# Reading a nanobody interface with ribosomal protein uS17

The target is uS17, a protein of the small ribosomal subunit. The site combines its charged N-terminal loop with strands carrying both hydrophobic and polar side chains.

Target sequence: MKDRRKRFIGRVTSDKMDKTVVVTVEELVRHPLYGKVIRRRRKFMAHNEGNLARMGDLVQIVESRPLSRRKRWVVEAILERAQKPVEPVPEQLPGEEILSE

Starting nanobody: QLQLVESGGGLVQAGGSLRLSCTASGSATSMGWFRQGPGKEREFVAYINLDSGGTTYADSVKGRFTISRDNAKNTLYLQMNSLKSEDTAVYYCAALSYSSRGKFVWGKGTRVTVSS

Co-folded model of the target and the binder:
């Protein structure tokens, strides 16, 4: 049985919501007019059943029928867990801001 | 059924280069490389979406590794430059197809050893 739904691989960049994550997909693509490689970032709101995916995880998301007004994607697999902090991080970096959803 | 065969692994000096190949026996919608180093969990290396041509790299390999594809040969390549001892691992080709229903199909892997 074939499955033609679109899939992307990206990093979880927000896990603040119950059963929902924001996944950022970053791709390098060749610009159609200039031929140079450009960086394209897109954010997707994806269903996170059981809250299994967490901030920083590398996940595969799959296209879904709308689960809510904005949620049209589902976390299908966790491909790589976020790496543990190597050292304690007692400070936040100057100038960092918390992103609003 | 999609099958993947990797080749090109071997022993190489630090700072050297190596090109891995992965030949697919069927149609894939995306392909990529993962690796597993000694005593480590499998980690993502690089990925190409065959529909869009978009590529994604792990931070640890950006600027050193390049993923590419030869459509005529149905072959995925990973050009690895400026190799480091940390790159020592078994490298696995992975692919998605419409028939795999979101599950990666994996090759058997090819071993890369980077000596200092």

Nothing here is measured in a lab: every structure and effect is a computed prediction. Each step makes swaps in the template, the best binder so far. Numbering runs sequentially along each chain and follows no antibody scheme.

## Tyr98→Asp, Gly102→Ser, Phe104→His

Where does this variant stand relative to the template? Far behind in predicted binding. In the template, Tyr98 lies against target Lys2, Asp3 and Arg4, Gly102 hydrogen-bonds to target Gln60, and Phe104 covers target Ile9 and Leu79. The variant cannot be placed reliably, and no single swap can be blamed.

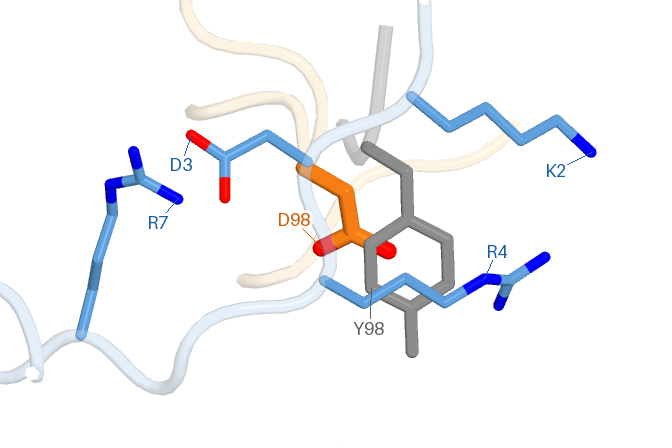
Tyr98→Asp overlaid on the template's pose, with the old side chain gray, the new one orange, and target Lys2, Asp3, Arg4 and Arg7 blue. Throughout, dashed lines are the polar contacts of just the one model drawn; only those that persist from model to model count as bonds in the text.

## Thr55→Asn, Ser99→Ile, Gly102→Leu

Good idea or bad idea for binding? Bad idea; predicted binding drops. Binder Thr55 pairs backbones with target Leu28, while Ser99 only grazes target Met1. Leucine may disturb binder Gly102's backbone bond, but the new arrangement is uncertain.

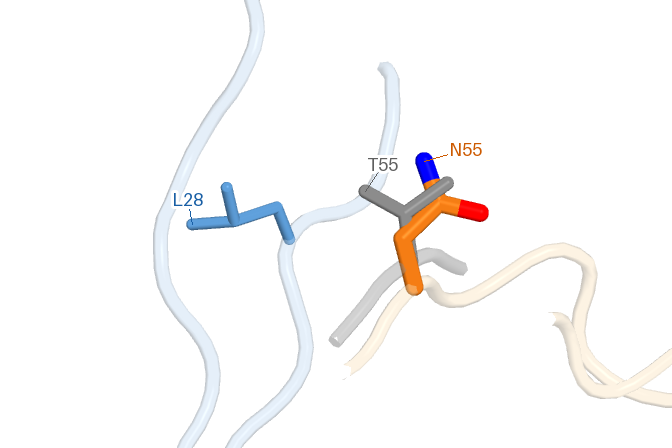
Thr55→Asn beside target Leu28.

## Gly54→Asn, Thr56→Ile, Arg101→Gln

Do these swaps compromise recognition? Yes, severely, in the prediction. Binder Gly54 and Arg101 make little contact, whereas Thr56 hydrogen-bonds to the backbone of target Glu26. No dependable pose emerges, though isoleucine's lack of a hydroxyl is one possible cause.

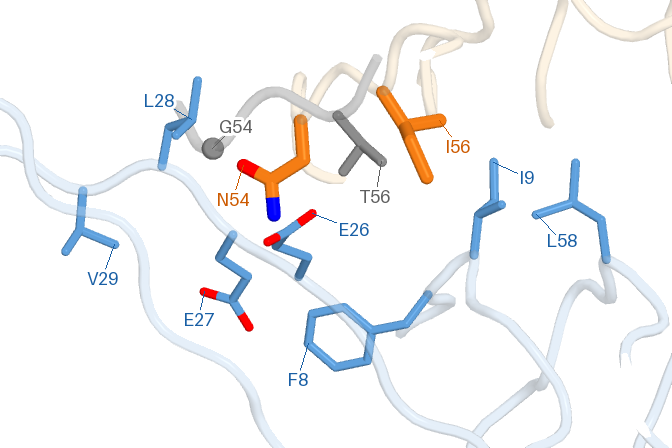
Gly54→Asn and Thr56→Ile near target Glu26, Glu27, Leu28 and Val29.

## Tyr98→Arg

Will arginine let the binder engage more strongly? No, less strongly, as modelled. It only brushes target Lys2 and Asp3, losing tyrosine's packing and its backbone bond to Asp3. Nearby target Lys2 and Arg4 may repel it. New packing by binder Phe34 on target Leu58, and Leu96 on target Gln60, does not compensate.

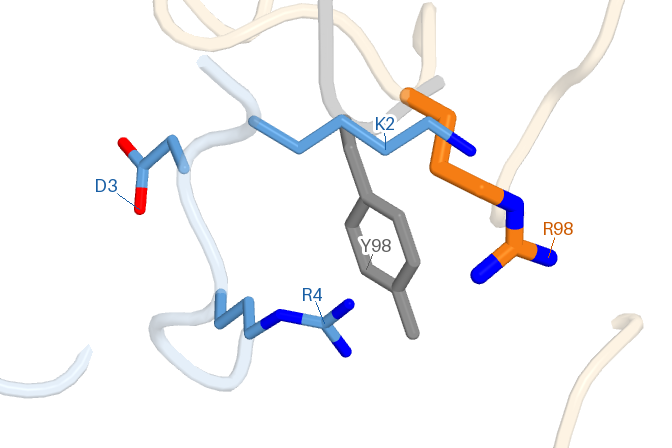
Tyr98→Arg with target Lys2, Asp3 and Arg4.

## Gly54→Phe, Thr55→Val, Tyr98→Phe

Does this variant retain, exceed or fall short of the template's binding? It is predicted to fall far short. Binder Thr55 and Tyr98 normally pair backbones with target Leu28 and Asp3. The swaps remove their hydroxyls and add bulk at 54, but no trustworthy structure shows which change matters.

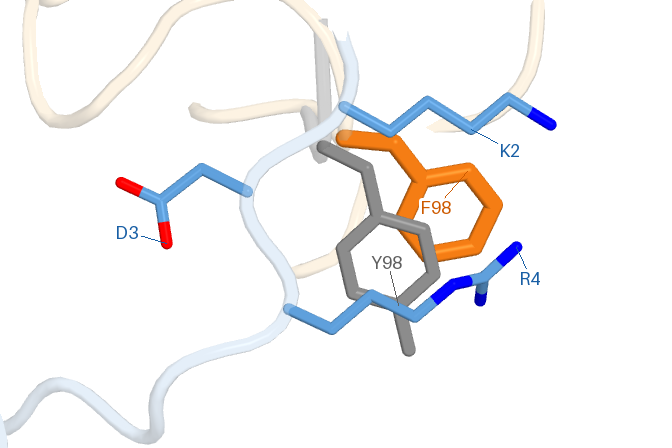
Tyr98→Phe overlaid on the template's pose near target Lys2, Asp3 and Arg4.

## Ser52→Thr, Arg101→Tyr, Gly102→Arg

Where do these swaps leave the binder? Behind the template in computed binding. Of the original residues, only Gly102 has a firm contact, with target Gln60. Its replacement is a suspect, though the variant's placement is unresolved.

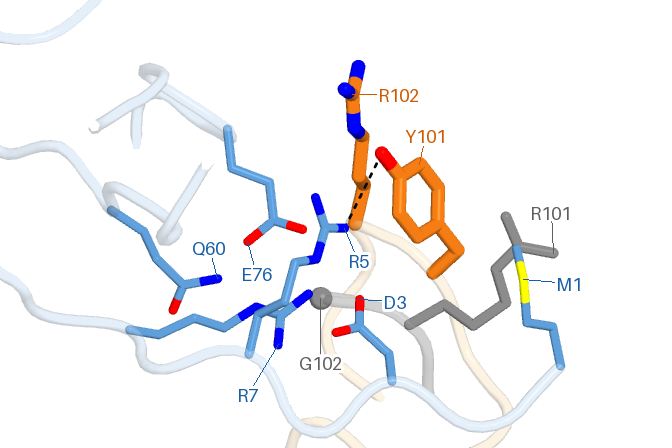
Gly102→Arg and Arg101→Tyr near target Met1, Asp3, Arg7, Gln60 and Glu76.

## Thr56→Glu

Is glutamate a good idea here? No; expected binding drops sharply, leaving no clear pose. Threonine can donate a hydrogen bond to the backbone of target Glu26. Glutamate's side chain cannot, and target Glu26 and Glu27 may also repel it.

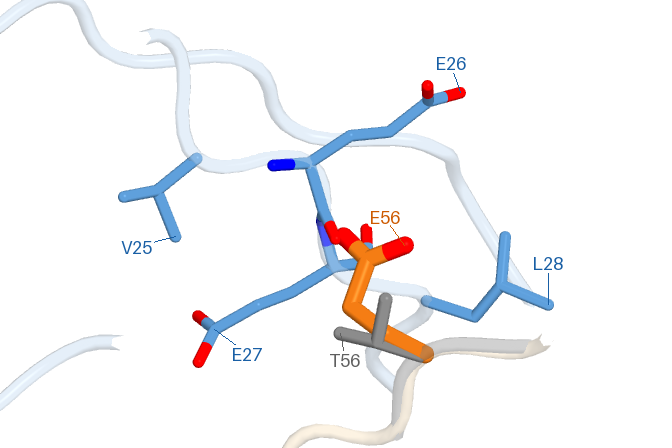
Thr56→Glu overlaid on the template's pose beside target Val25 through Leu28.

## Phe104→Ser

Does serine compromise recognition? Yes, predicted recognition suffers greatly. Phenylalanine rests on target Ile9 and Leu79, while the variant finds no convincing fit. A small polar side chain probably leaves this hydrophobic patch uncovered.

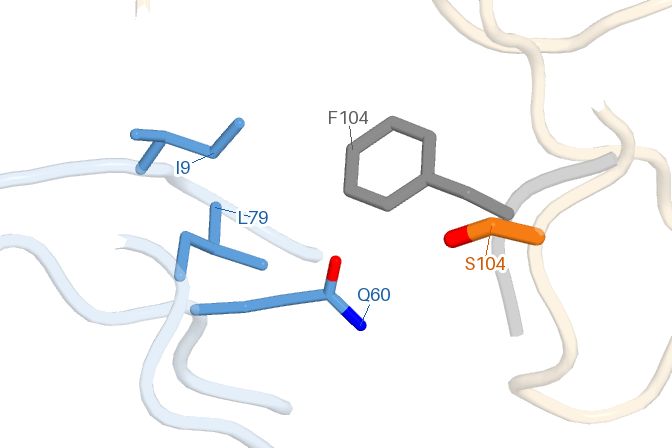
Phe104→Ser overlaid on the template's pose near target Ile9, Gln60 and Leu79.

## Gly54→Lys

Will lysine strengthen engagement? No, modelled engagement is much weaker, and the pose is uncertain. Glycine only skims target Glu27, Leu28 and Val29, so lost contacts explain little. A long charged side chain may fit this binder loop poorly.

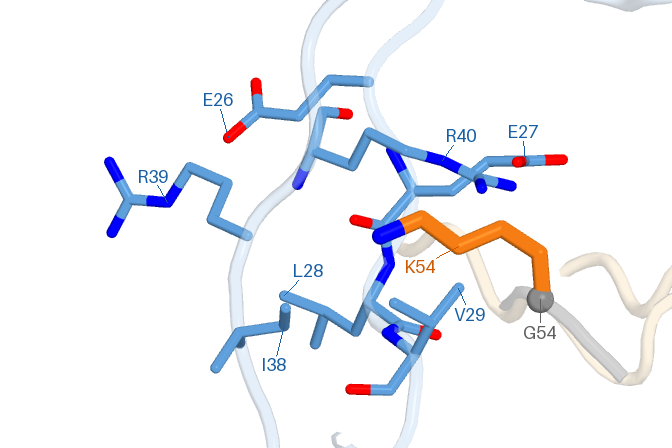
Gly54→Lys overlaid on the template's pose near target Glu27, Leu28, Val29 and Arg40.

## Gly54→Asn, Arg101→Pro, Gly102→Phe

Does this combination match the template's binding? It falls far short in the prediction. Proline and phenylalanine could reshape the loop that bonds to target Gln60, but the variant has no reliable placement and the swaps' effects cannot be separated.

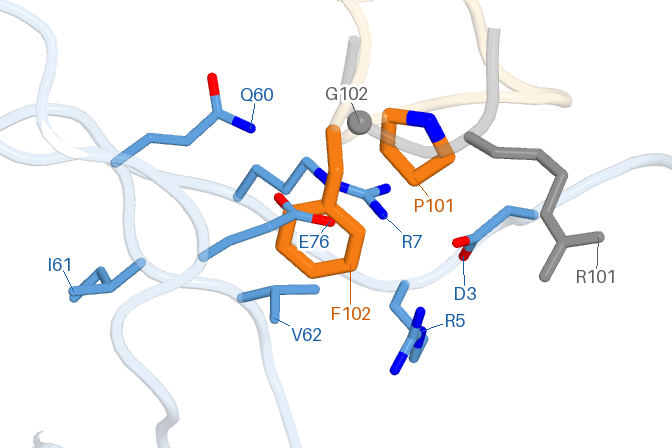
Gly102→Phe and Arg101→Pro overlaid on the template's pose near target Asp3, Arg7, Gln60 and Glu76.

## Phe104→Met

Where does methionine stand against the template? Behind it in predicted binding, with no settled pose. The loss is smaller than with serine, suggesting that target Ile9 and Leu79 favor a hydrophobic partner, and a flat ring over a flexible chain.

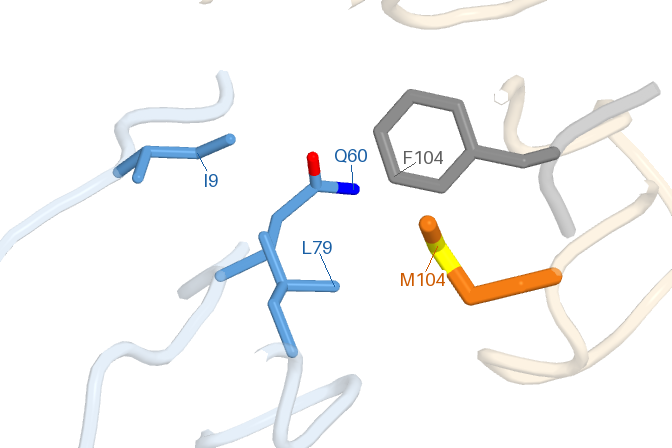
Phe104→Met with target Ile9, Gln60 and Leu79.

## Ser52→Lys

Good idea or bad? Bad; computed binding drops steeply. Serine lightly touches target Glu27, which might seem to invite a positive charge, yet no credible complex results. Crowding or repulsion from target Arg40 could be responsible.

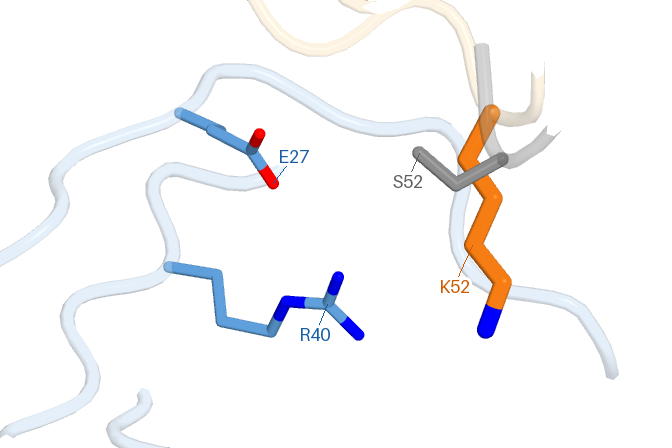
Ser52→Lys with target Glu27 and Arg40.

## Tyr98→Pro

Does proline compromise recognition? No, predicted recognition improves greatly, and this variant becomes the template. Proline keeps the packing against target Lys2 and Arg4 and the backbone bond to Asp3. Binder Arg101 now settles against target Met1 and Asp3, although binder Phe34 leaves target Leu79. Proline restricts the backbone, so it may hold the loop in a shape that suits the target's N-terminus.

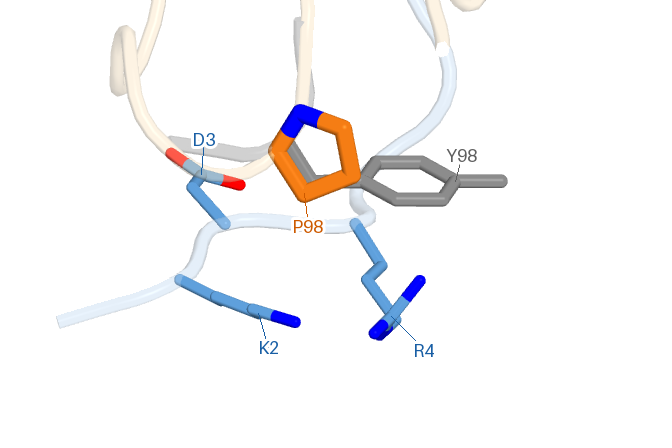
Tyr98→Pro with target Lys2, Asp3 and Arg4.

## Gly53→Arg

Will this swap tighten engagement? No, it is expected to stay about as strong, so the template is kept. Both residues merely graze target Leu28, suggesting that the added side chain finds nothing to grip.

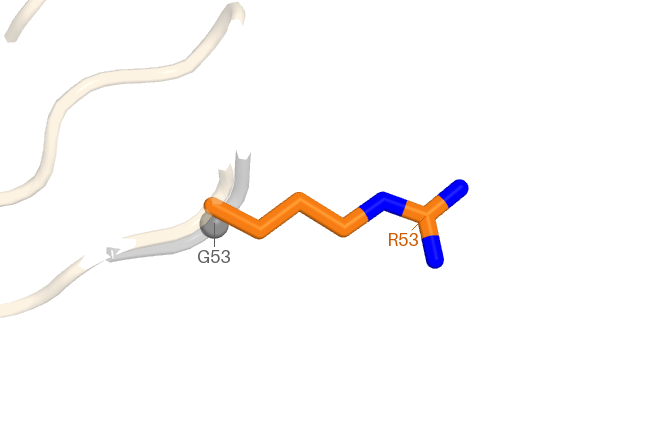
Gly53→Arg, with no target residue close enough to draw.

## Gly102→Ser

Does serine retain the template's binding? It is predicted to fall far short. Glycine's backbone bonds to target Gln60, whereas the variant cannot be positioned with confidence. Since even this small lone swap is costly, the position probably needs glycine's compactness or backbone freedom.

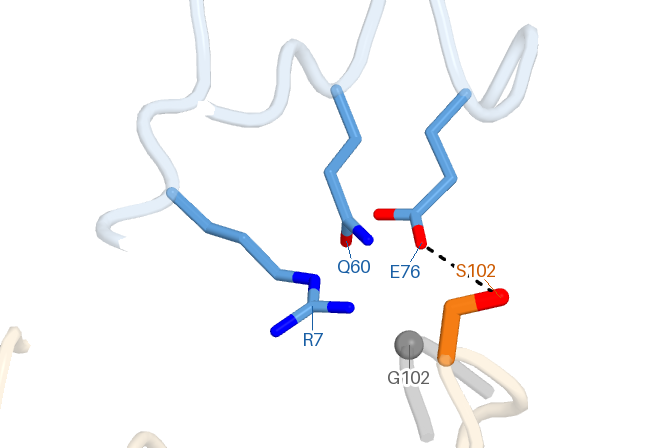
Gly102→Ser with target Arg7, Gln60 and Glu76.

## Asn49→Leu, Gly54→Asn, Thr56→Tyr

Where does this variant stand? Level with the template in predicted binding, and it is not carried forward. The binder sits differently: Leu49 presses on target Arg7, Phe8, Ile9 and Gln60, where asparagine made only light contact. Tyr56 trades the bond to target Glu26 for packing on Ile9, and binder Asn54 has no steady partner. New packing may offset what is lost.

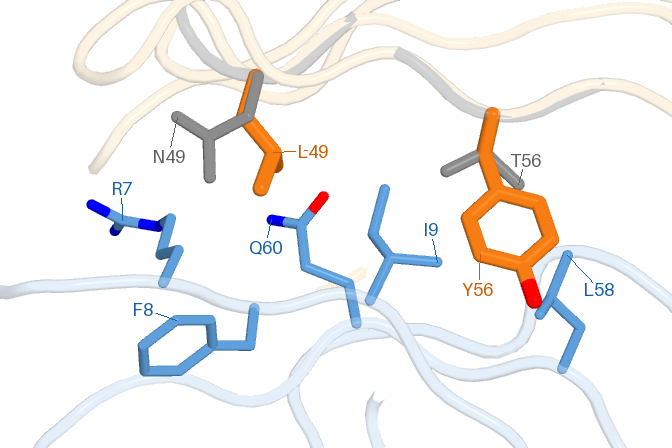
Asn49→Leu and Thr56→Tyr, with the old binder overlaid on the new pose, near target Arg7, Phe8, Ile9, Leu58 and Gln60.

## Thr55→Asp, Leu96→Met, Ser97→Thr

Good idea or bad idea? Good idea; predicted affinity rises, and all three swaps enter the template. Asp55 keeps the backbone pairing with target Leu28, Met96 lies against target Gln60, and Thr97 loses serine's faint touch on target Asp3. Binder Asn49 gains a hydrogen bond to target Arg7's backbone, and Ser52 gains one to target Glu27. This step alone cannot assign the credit.

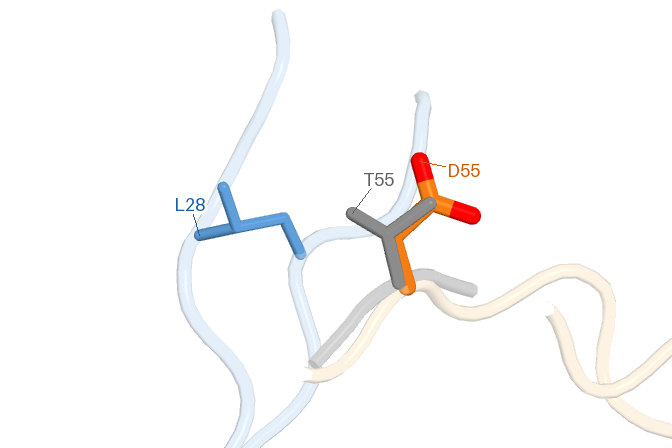
Thr55→Asp beside target Leu28.

## Pro98→Tyr

Does returning to tyrosine compromise recognition? Yes, heavily, as modelled. Proline's contacts with target Lys2, Asp3 and Arg4 give way to an uncertain pose. This supports the idea that loop shape matters more here than a large ring.

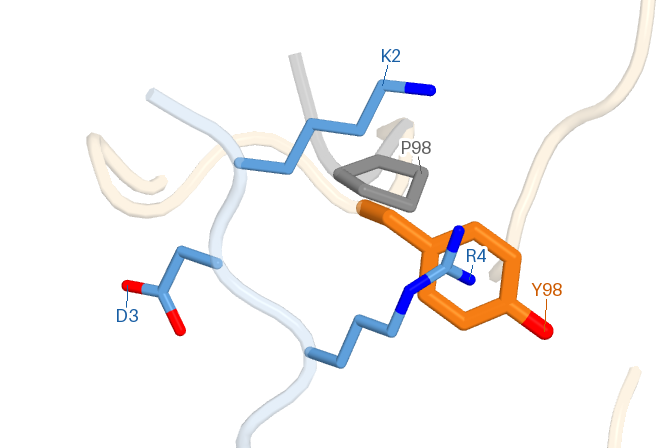
Pro98→Tyr overlaid on the template's pose near target Lys2, Asp3 and Arg4.

## Met96→Leu

Will leucine let the binder engage more strongly? No, much less strongly in the prediction. It only brushes target Arg7 and Gln60, and binder Arg101 loses its packing on target Met1. Binder Glu43 no longer sits near the like-charged target Glu80, but that does not compensate. Methionine's longer, unbranched chain probably reaches Gln60 better.

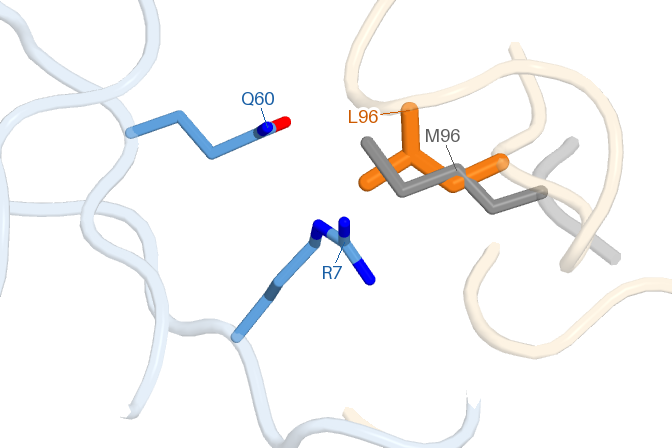
Met96→Leu with target Arg7 and Gln60.

## Thr55→Asp, Leu96→Met, Ser97→Thr and Tyr98→Pro together

The best design carries these four swaps. Its predicted binding is far better than the start's, and its interface is modelled with confidence.

Final sequence: QLQLVESGGGLVQAGGSLRLSCTASGSATSMGWFRQGPGKEREFVAYINLDSGGDTYADSVKGRFTISRDNAKNTLYLQMNSLKSEDTAVYYCAAMTPSSRGKFVWGKGTRVTVSS

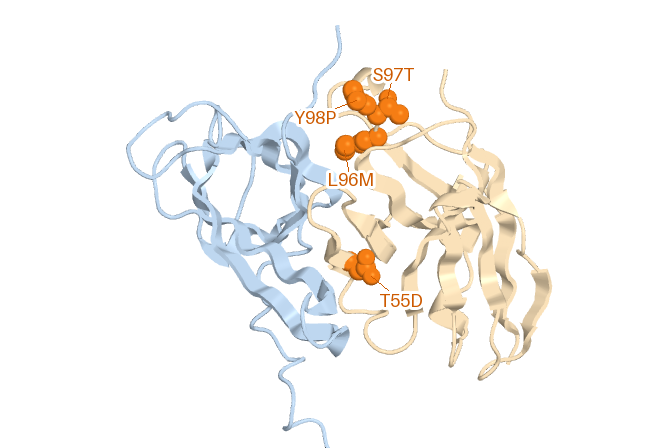
The final complex, with the target pale blue, the binder pale orange and side chains that differ from the start as orange spheres.

## What uS17 wants from a binder

The predictions favor binder Pro98 against the target's N-terminal loop, supported by Arg101, with Met96 and Gly102 meeting target Gln60. They prefer phenylalanine at binder position 104, although its starting contacts are not prominent in the final model. Binder aromatics Phe44, Tyr47 and Tyr57 cover target Leu58, Ile9 and Leu28, respectively, but no swap tests them.

Along target Glu26 to Leu28, the favored pose uses short polar side chains at binder Ser52 and Thr56, backbone pairing at position 55, and a salt bridge from binder Lys62 to target Glu26. The predictions argue against lysine at binder positions 52 or 54, glutamate at 56, leucine at 96, arginine or tyrosine at 98, serine or methionine at 104, and even a small side chain at 102.